Sequence changes in a minibinder against a DUF1292 protein

The target was a DUF1292 domain-containing protein from Bacillota: MDDKFKVVDENNLEHDAEVITAFTYKNKDYLVYSVDSDEENSNILVSRLVKDGEGYDIIEDIEDNDERQEVQNAVKEILSSIE

The starting design was a helical minibinder of 71 residues: NSQISKKKLERNKEIIKKFRKAGVLPDLFKGGPEAMKQDIKKLKKFAKKEKDKDAIRLLFVYIWLLEQELN

Structure prediction before any mutation:
Amino acid sequence: MDDKFKVVDENNLEHDAEVITAFTYKNKDYLVYSVDSDEENSNILVSRLVKDGEGYDIIEDIEDNDERQEVQNAVKEILSSIE
Amino acid sequence: NSQISKKKLERNKEIIKKFRKAGVLPDLFKGGPEAMKQDIKKLKKFAKKEKDKDAIRLLFVYIWLLEQELN
Repeated sequence: MDDKFKVVDENNLEHDAEVITAFTYKNKDYLVYSVDSDEENSNILVSRLVKDGEGYDIIEDIEDNDERQEVQNAVKEILSSIE
Repeated sequence: NSQISKKKLERNKEIIKKFRKAGVLPDLFKGGPEAMKQDIKKLKKFAKKEKDKDAIRLLFVYIWLLEQELN
């Protein structure tokens, strides 16, 4: 997966995205990325990273609130482990 | 793709170590809500002065995590 990519919103509008980090948690792959970043602001999102039928990386929304909370905690633990 | 991710991970580690040594990243998640709100303000102020876009994105990951803890 490229570090810079496009995401499409519900209105079919493209947004610039950039990878921050990726990790595996409970046998699922996740991506932390920024969307529509400028010099003063950065919108942070996290999504599942999966393969499509062609083998390419795609992102999926995490709709389950419990999963989203667990993944957020996993990001916290990863960053806190860096000394 | 995995090679790009490894380089990104190593750069992120270097940036985070630099922030810890500079005192930018105190124990962000050990305070109560008032301390977290002050940490968010401090991190946003630091992000405005930062010129390295990778560093800015990492600061906003910390801000994002603090904001999730408050909600």

The site combined the target's strands (including E18, I20 and I44), a helical stretch from Q72 to S80, and nearby loops. It offered hydrophobic side chains bordered by polar, often acidic, residues. All structures and binding effects described here were computed rather than measured.

In the starting design, the binder's helix 3 laid F60, V61, Y62, W64 and L65 across this surface, with salt bridges from R57 to target E18 and from E69 to target K76. Helix 1 ran from target D3 and E18 toward target I82 and E83. Each variant was compared with its parent sequence, the best design up to that point, and mutations always refer to the binder.

The N1S mutation left predicted binding essentially unchanged. The asparagine at the binder's tip had only grazed the target, and serine made no lasting contact, so there was probably little to lose. The starting design remained the parent sequence.

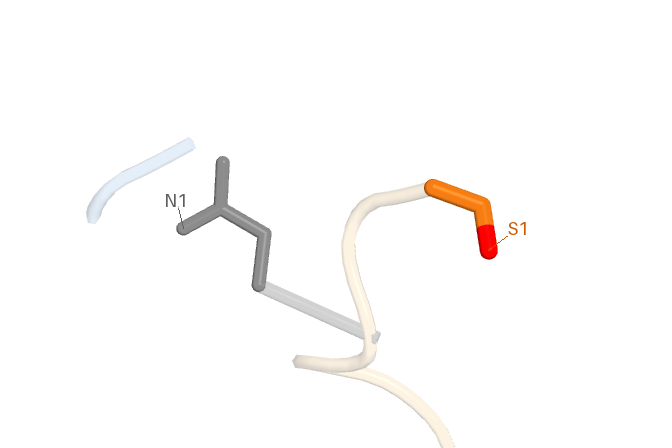
N1S is shown with the old binder laid onto the new pose, the old side chain gray and the new one orange; target residues, blue in close-ups, are too distant to appear here. Dashes in these pictures mark polar contacts in a single prediction; only those that persist from model to model count as bonds in the text.

L9Q and Q68S together were predicted to improve binding. On helix 3, Q68 had rested against target Q72, whereas the shorter serine hydrogen-bonded to it, and binder L65 gained contact with that same glutamine. On helix 1, position 9 only brushed the target around T21, before and after. The new hydrogen bond was a plausible source of the gain, although neither mutation was tested alone. Both were carried forward.

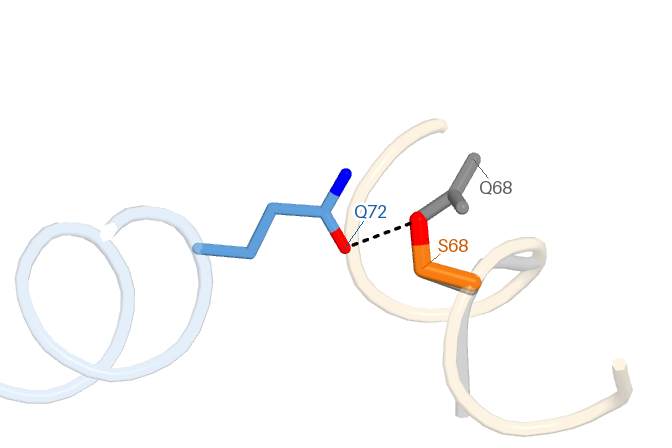
Q68S is shown beside target Q72.

A variant combining F29Y, R57K and L58Y ranked lower and was set aside. Lysine preserved arginine's salt bridge to target E18, Y29 added contact with target S80, and Y58 lay against target I20 and L79. Elsewhere, binder K8 traded its salt bridge with target E18 for one with D3, and binder K17 and L65 lost touch with target E83 and Q72, respectively. The added bulk may have disturbed the wider fit despite the local gains.

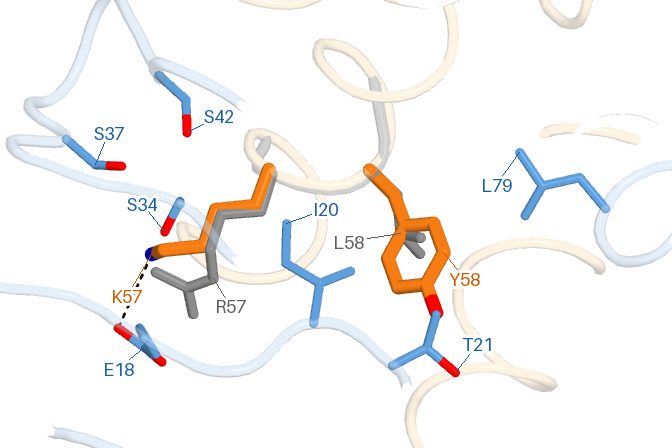
R57K and L58Y are shown with target residues including E18, I20, S34 and L79.

With N12A, F60P and L65M, predicted affinity decreased sharply, and the parent sequence was kept. The variant could not be placed reliably, so only the old contacts offered clues. N12 had hydrogen-bonded to the backbone of target I20, F60 had covered the region around target I44, and L65 had sat against the target helix. Alanine cannot form that side-chain bond, and proline tends to break helices, but the individual effects could not be separated.

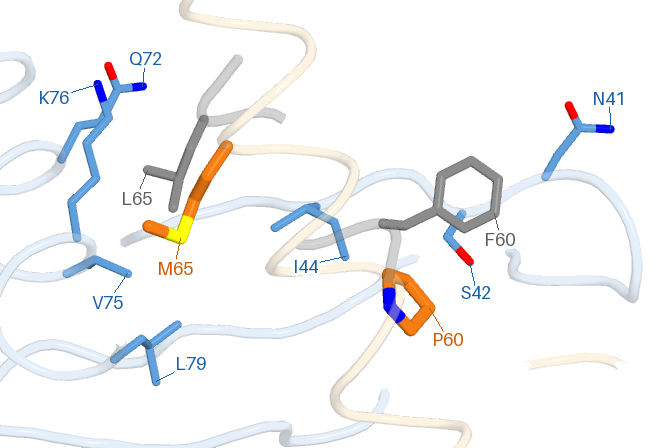
L65M and F60P are shown with target N41, S42, I44, Q72, V75, K76 and L79.

R20Y with R57W was computed to be strongly unfavorable and was discarded. Again, no dependable binding geometry emerged. In the parent sequence, R20 donated hydrogen bonds to the backbone of target L79 and I82, while R57 paired with target E18. Aromatic rings lack arginine's charge and flexible reach, which may explain why they suited this acidic target poorly.

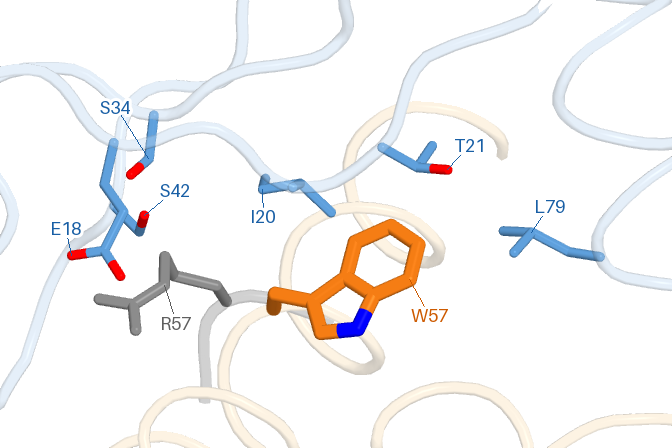
R57W is shown with the variant laid onto the earlier design's pose, near target residues including E18, I20 and S34.

E69Q made no appreciable difference to predicted binding and was not retained. The helix 3 glutamate had formed a salt bridge with target K76, while neutral glutamine found no stable partner. Binder L65 also lost contact with target Q72. The salt bridge apparently contributed little, as is common when charged groups can interact with water instead.

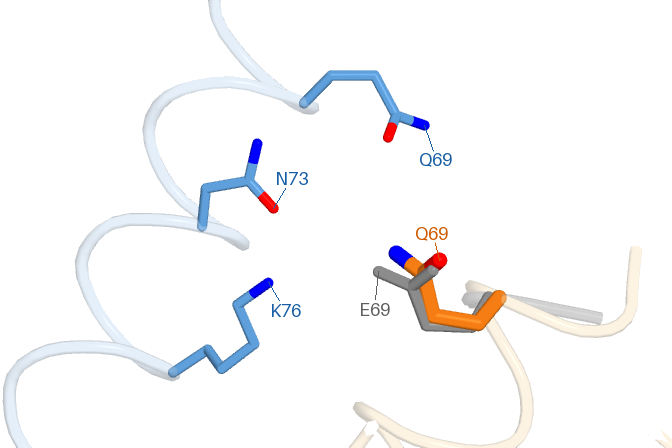
Binder mutation E69Q is shown with the target's Q69, N73 and K76.

The W64Y variant ranked about level with the parent sequence, which stayed in place. Both rings reached from helix 3 to target I44, V46 and Q72. The smaller tyrosine gave up target V75 but hydrogen-bonded to Q72, suggesting a roughly even exchange of hydrophobic coverage for a polar interaction.

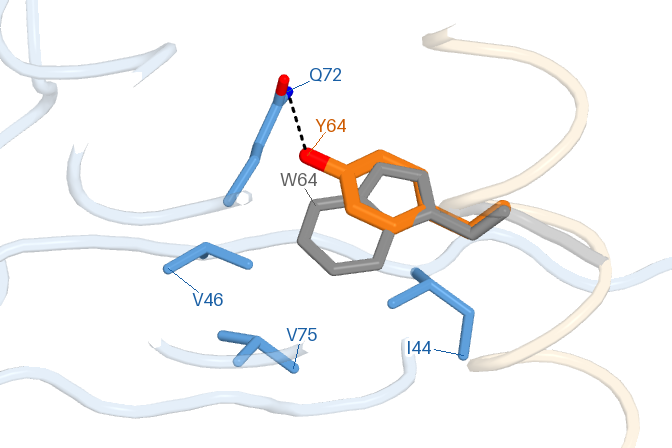
W64Y is shown among target I44, V46, Q72 and V75.

Predicted binding was reduced by Q9M and I16T, both on helix 1, and neither was kept. Position 9 stayed at the fringe of target T21. Threonine still touched target I82, as isoleucine had, but nearby binder R20 lost contact with target E83. A smaller, more polar side chain may have been a poorer partner for the target's I82, although an effect of methionine could not be excluded.

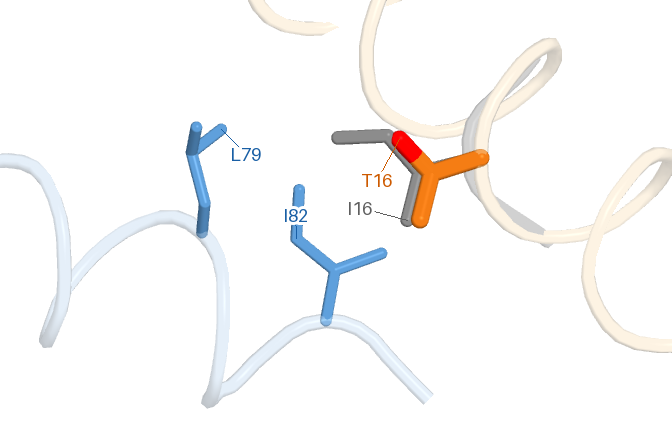
I16T is shown beside target L79 and I82.

S5I increased predicted affinity. Serine had only skimmed target D3, whereas isoleucine settled against target A22. Other helix 1 residues gained contacts too: I4 met target D3, K8 formed a salt bridge with it, and Q9 hydrogen-bonded to target T21. A hydrophobic contact at this edge seemed to help seat the start of the helix. The mutation joined L9Q and Q68S in the parent sequence.

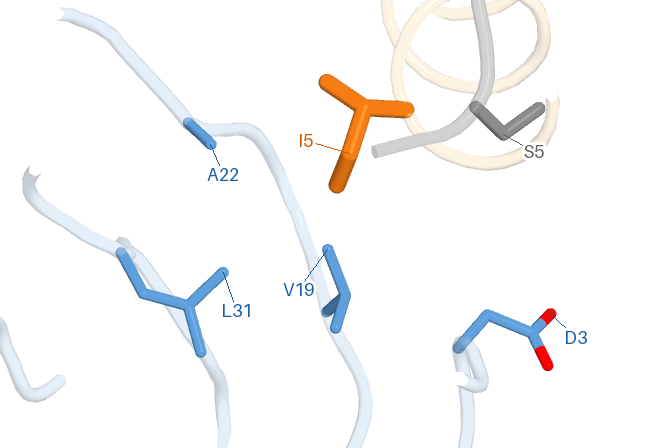
S5I is shown with target D3, V19, A22 and L31.

The pair K8E and L65V was predicted to impair binding severely and was dropped. K8 had formed salt bridges with target D3 and E18; glutamate lost these and put a negative charge beside D3. On helix 3, the shorter valine retained target K76 but no longer reached V75. Binder I4, Q9 and K13 also lost interactions. Charge repulsion and poorer hydrophobic packing could both have contributed.

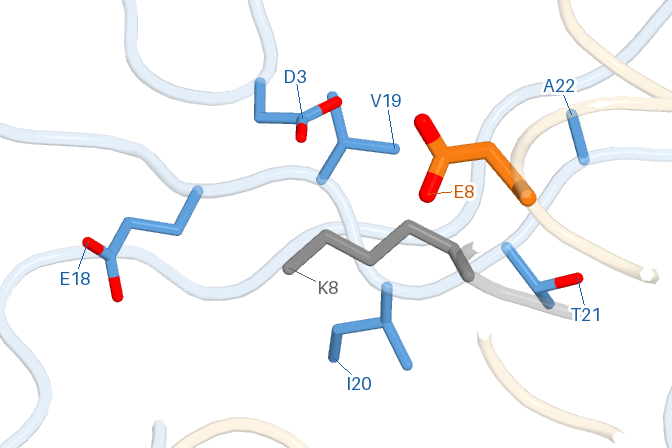
K8E is shown with target D3 and the stretch from E18 to A22.

F60Y was computed to be about neutral. Tyrosine kept phenylalanine's contacts with target N41, S42 and I44, and added hydrogen bonds to target N41 and the E40 backbone. Those bonds may only have repaid the cost of taking the hydroxyl out of water. The parent sequence kept F60.

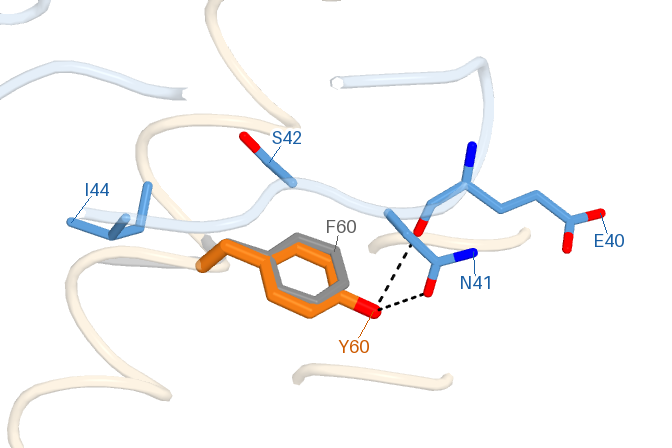
F60Y is shown against target E40, N41, S42 and I44.

With L28I, predicted binding was effectively unchanged. Neither leucine nor isoleucine held a persistent contact with the target from this binder loop, consistent with the lack of effect. The mutation was not carried forward.

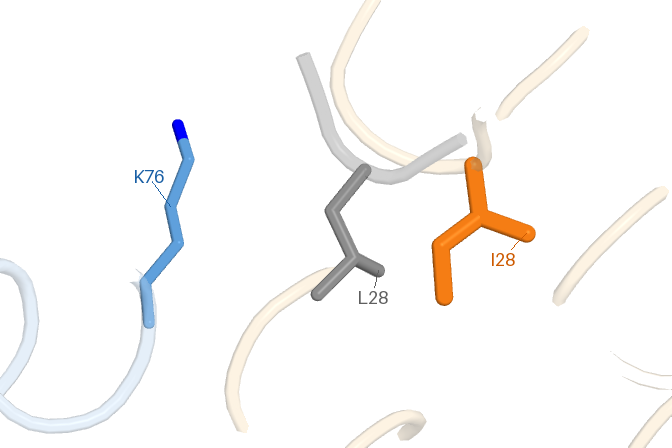
L28I is shown near target K76.

A variant carrying F60Y, W64Y and L66I ranked higher and became the parent sequence. The tyrosines kept most of the earlier aromatic packing while adding hydrogen bonds, from Y60 to target N41 and the E40 backbone, and from Y64 to target Q72. Position 66 had no sustained target contact in either form, but binder L28 gained target L79 and binder F29 gained target E77. Each tyrosine had been neutral alone, W64Y in an earlier parent sequence. Small benefits may have added up, or I66 may have adjusted the binder's own packing; the contacts did not settle which.

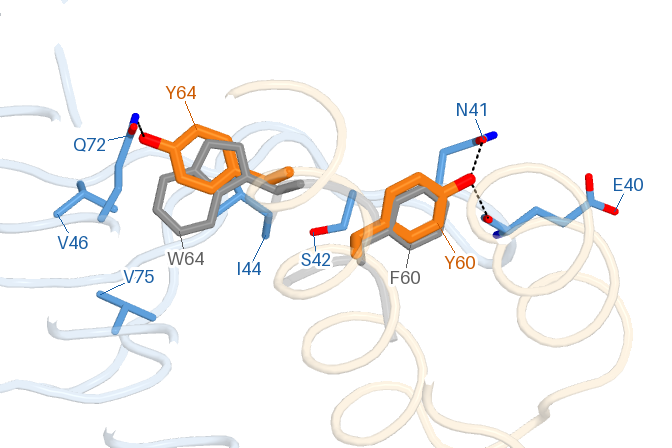
F60Y and W64Y are shown with target E40, N41, S42, I44, V46, Q72 and V75.

Q9L, L28P and E69S together greatly reduced predicted binding and were not adopted. Leucine touched target T21 but could not reproduce Q9's hydrogen bonds to T21 and the A22 backbone, and binder I5 lost its hold on target A22. Proline gave up L28's contacts with target K76 and L79 and may have reshaped the loop. Serine replaced the salt bridge to target K76 with a hydrogen bond. Since E69Q had been tolerated, the other two mutations seemed likelier causes.

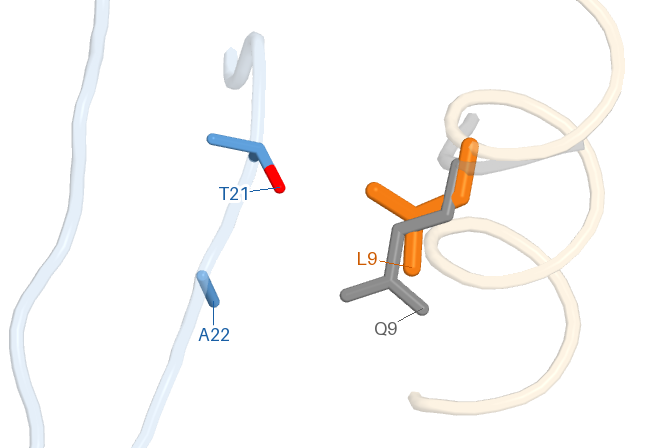
Q9L is shown beside target T21 and A22.

The combination of K8Y, K48L and L65E ranked far lower, leaving the parent sequence as it was. Tyrosine hydrogen-bonded to target D3 but lacked lysine's salt bridges. Glutamate at position 65 placed a charge against hydrophobic target V75 and L79, probably at a cost in lost hydration. On helix 2, L48 leaned on target E40, which lysine had scarcely reached. As with K8E and L65V, positions 8 and 65 changed together, so their shares of the loss remained unknown.

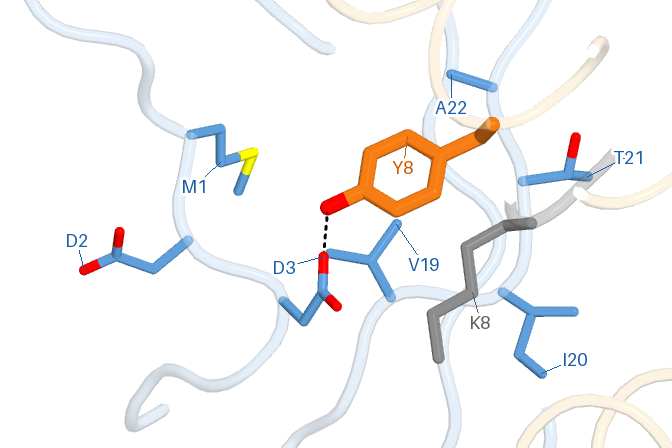
K8Y is shown with target M1 to D3 and V19 to A22.

L58K alone caused a large decrease in predicted affinity and was rejected. Leucine had made only glancing contact with target I20, and lysine merely brushed target E83. Yet the binder shifted on the target, and its I5, K8 and Q9 lost interactions with target A22, D3 and T21, respectively. L58 may have supported the packing that positioned the binder's helices, a role poorly suited to a charged side chain.

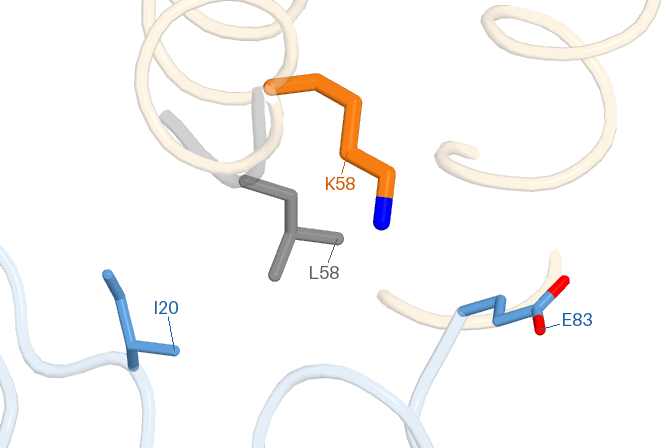
L58K is shown with target I20 and E83.

The best design overall carried S5I, L9Q, F60Y, W64Y, L66I and Q68S. It ranked far higher than the starting design, and its interface was predicted with confidence.

Its sequence was: NSQIIKKKQERNKEIIKKFRKAGVLPDLFKGGPEAMKQDIKKLKKFAKKEKDKDAIRLLYVYIYLIESELN

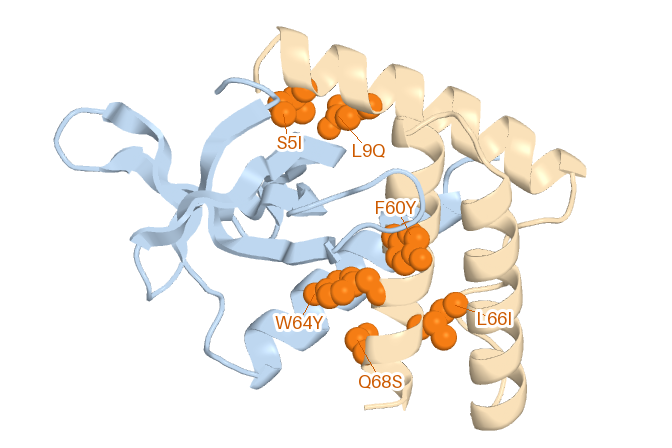
The whole final complex is shown with the target pale blue, the binder pale orange and the side chains that differ from the start as orange spheres.

On the binder's helix 1, the predictions favored a hydrophobic isoleucine at position 5 against target A22, the only gain traced to a single mutation. The best design also had a positive K8 near target D3 and E18, polar Q9 and N12 bonding to the target strand, a hydrophobic I16 against target I82, and R20 bonding to the target backbone. Support for these came from combined mutations and was therefore less direct.

On helix 3, the predictions favored a hydrophobic face with polar edges. Binder V61 and Y62, which were never varied, covered target I20, I44 and L79, while L65 met target V75 and R57 paired with target E18. Tyrosines at 60 and 64, favored in combination with I66, bonded to the target's N41 loop and Q72, and a small serine at 68 also engaged Q72. Binder position 1 tolerated serine, and the charge at 69 appeared dispensable.

The predictions argued most directly against lysine in place of binder L58. More tentatively, they disfavored removing the positive charge at 8, shortening or charging L65, replacing R20 and R57 with aromatic residues, and introducing proline at 28 or 60.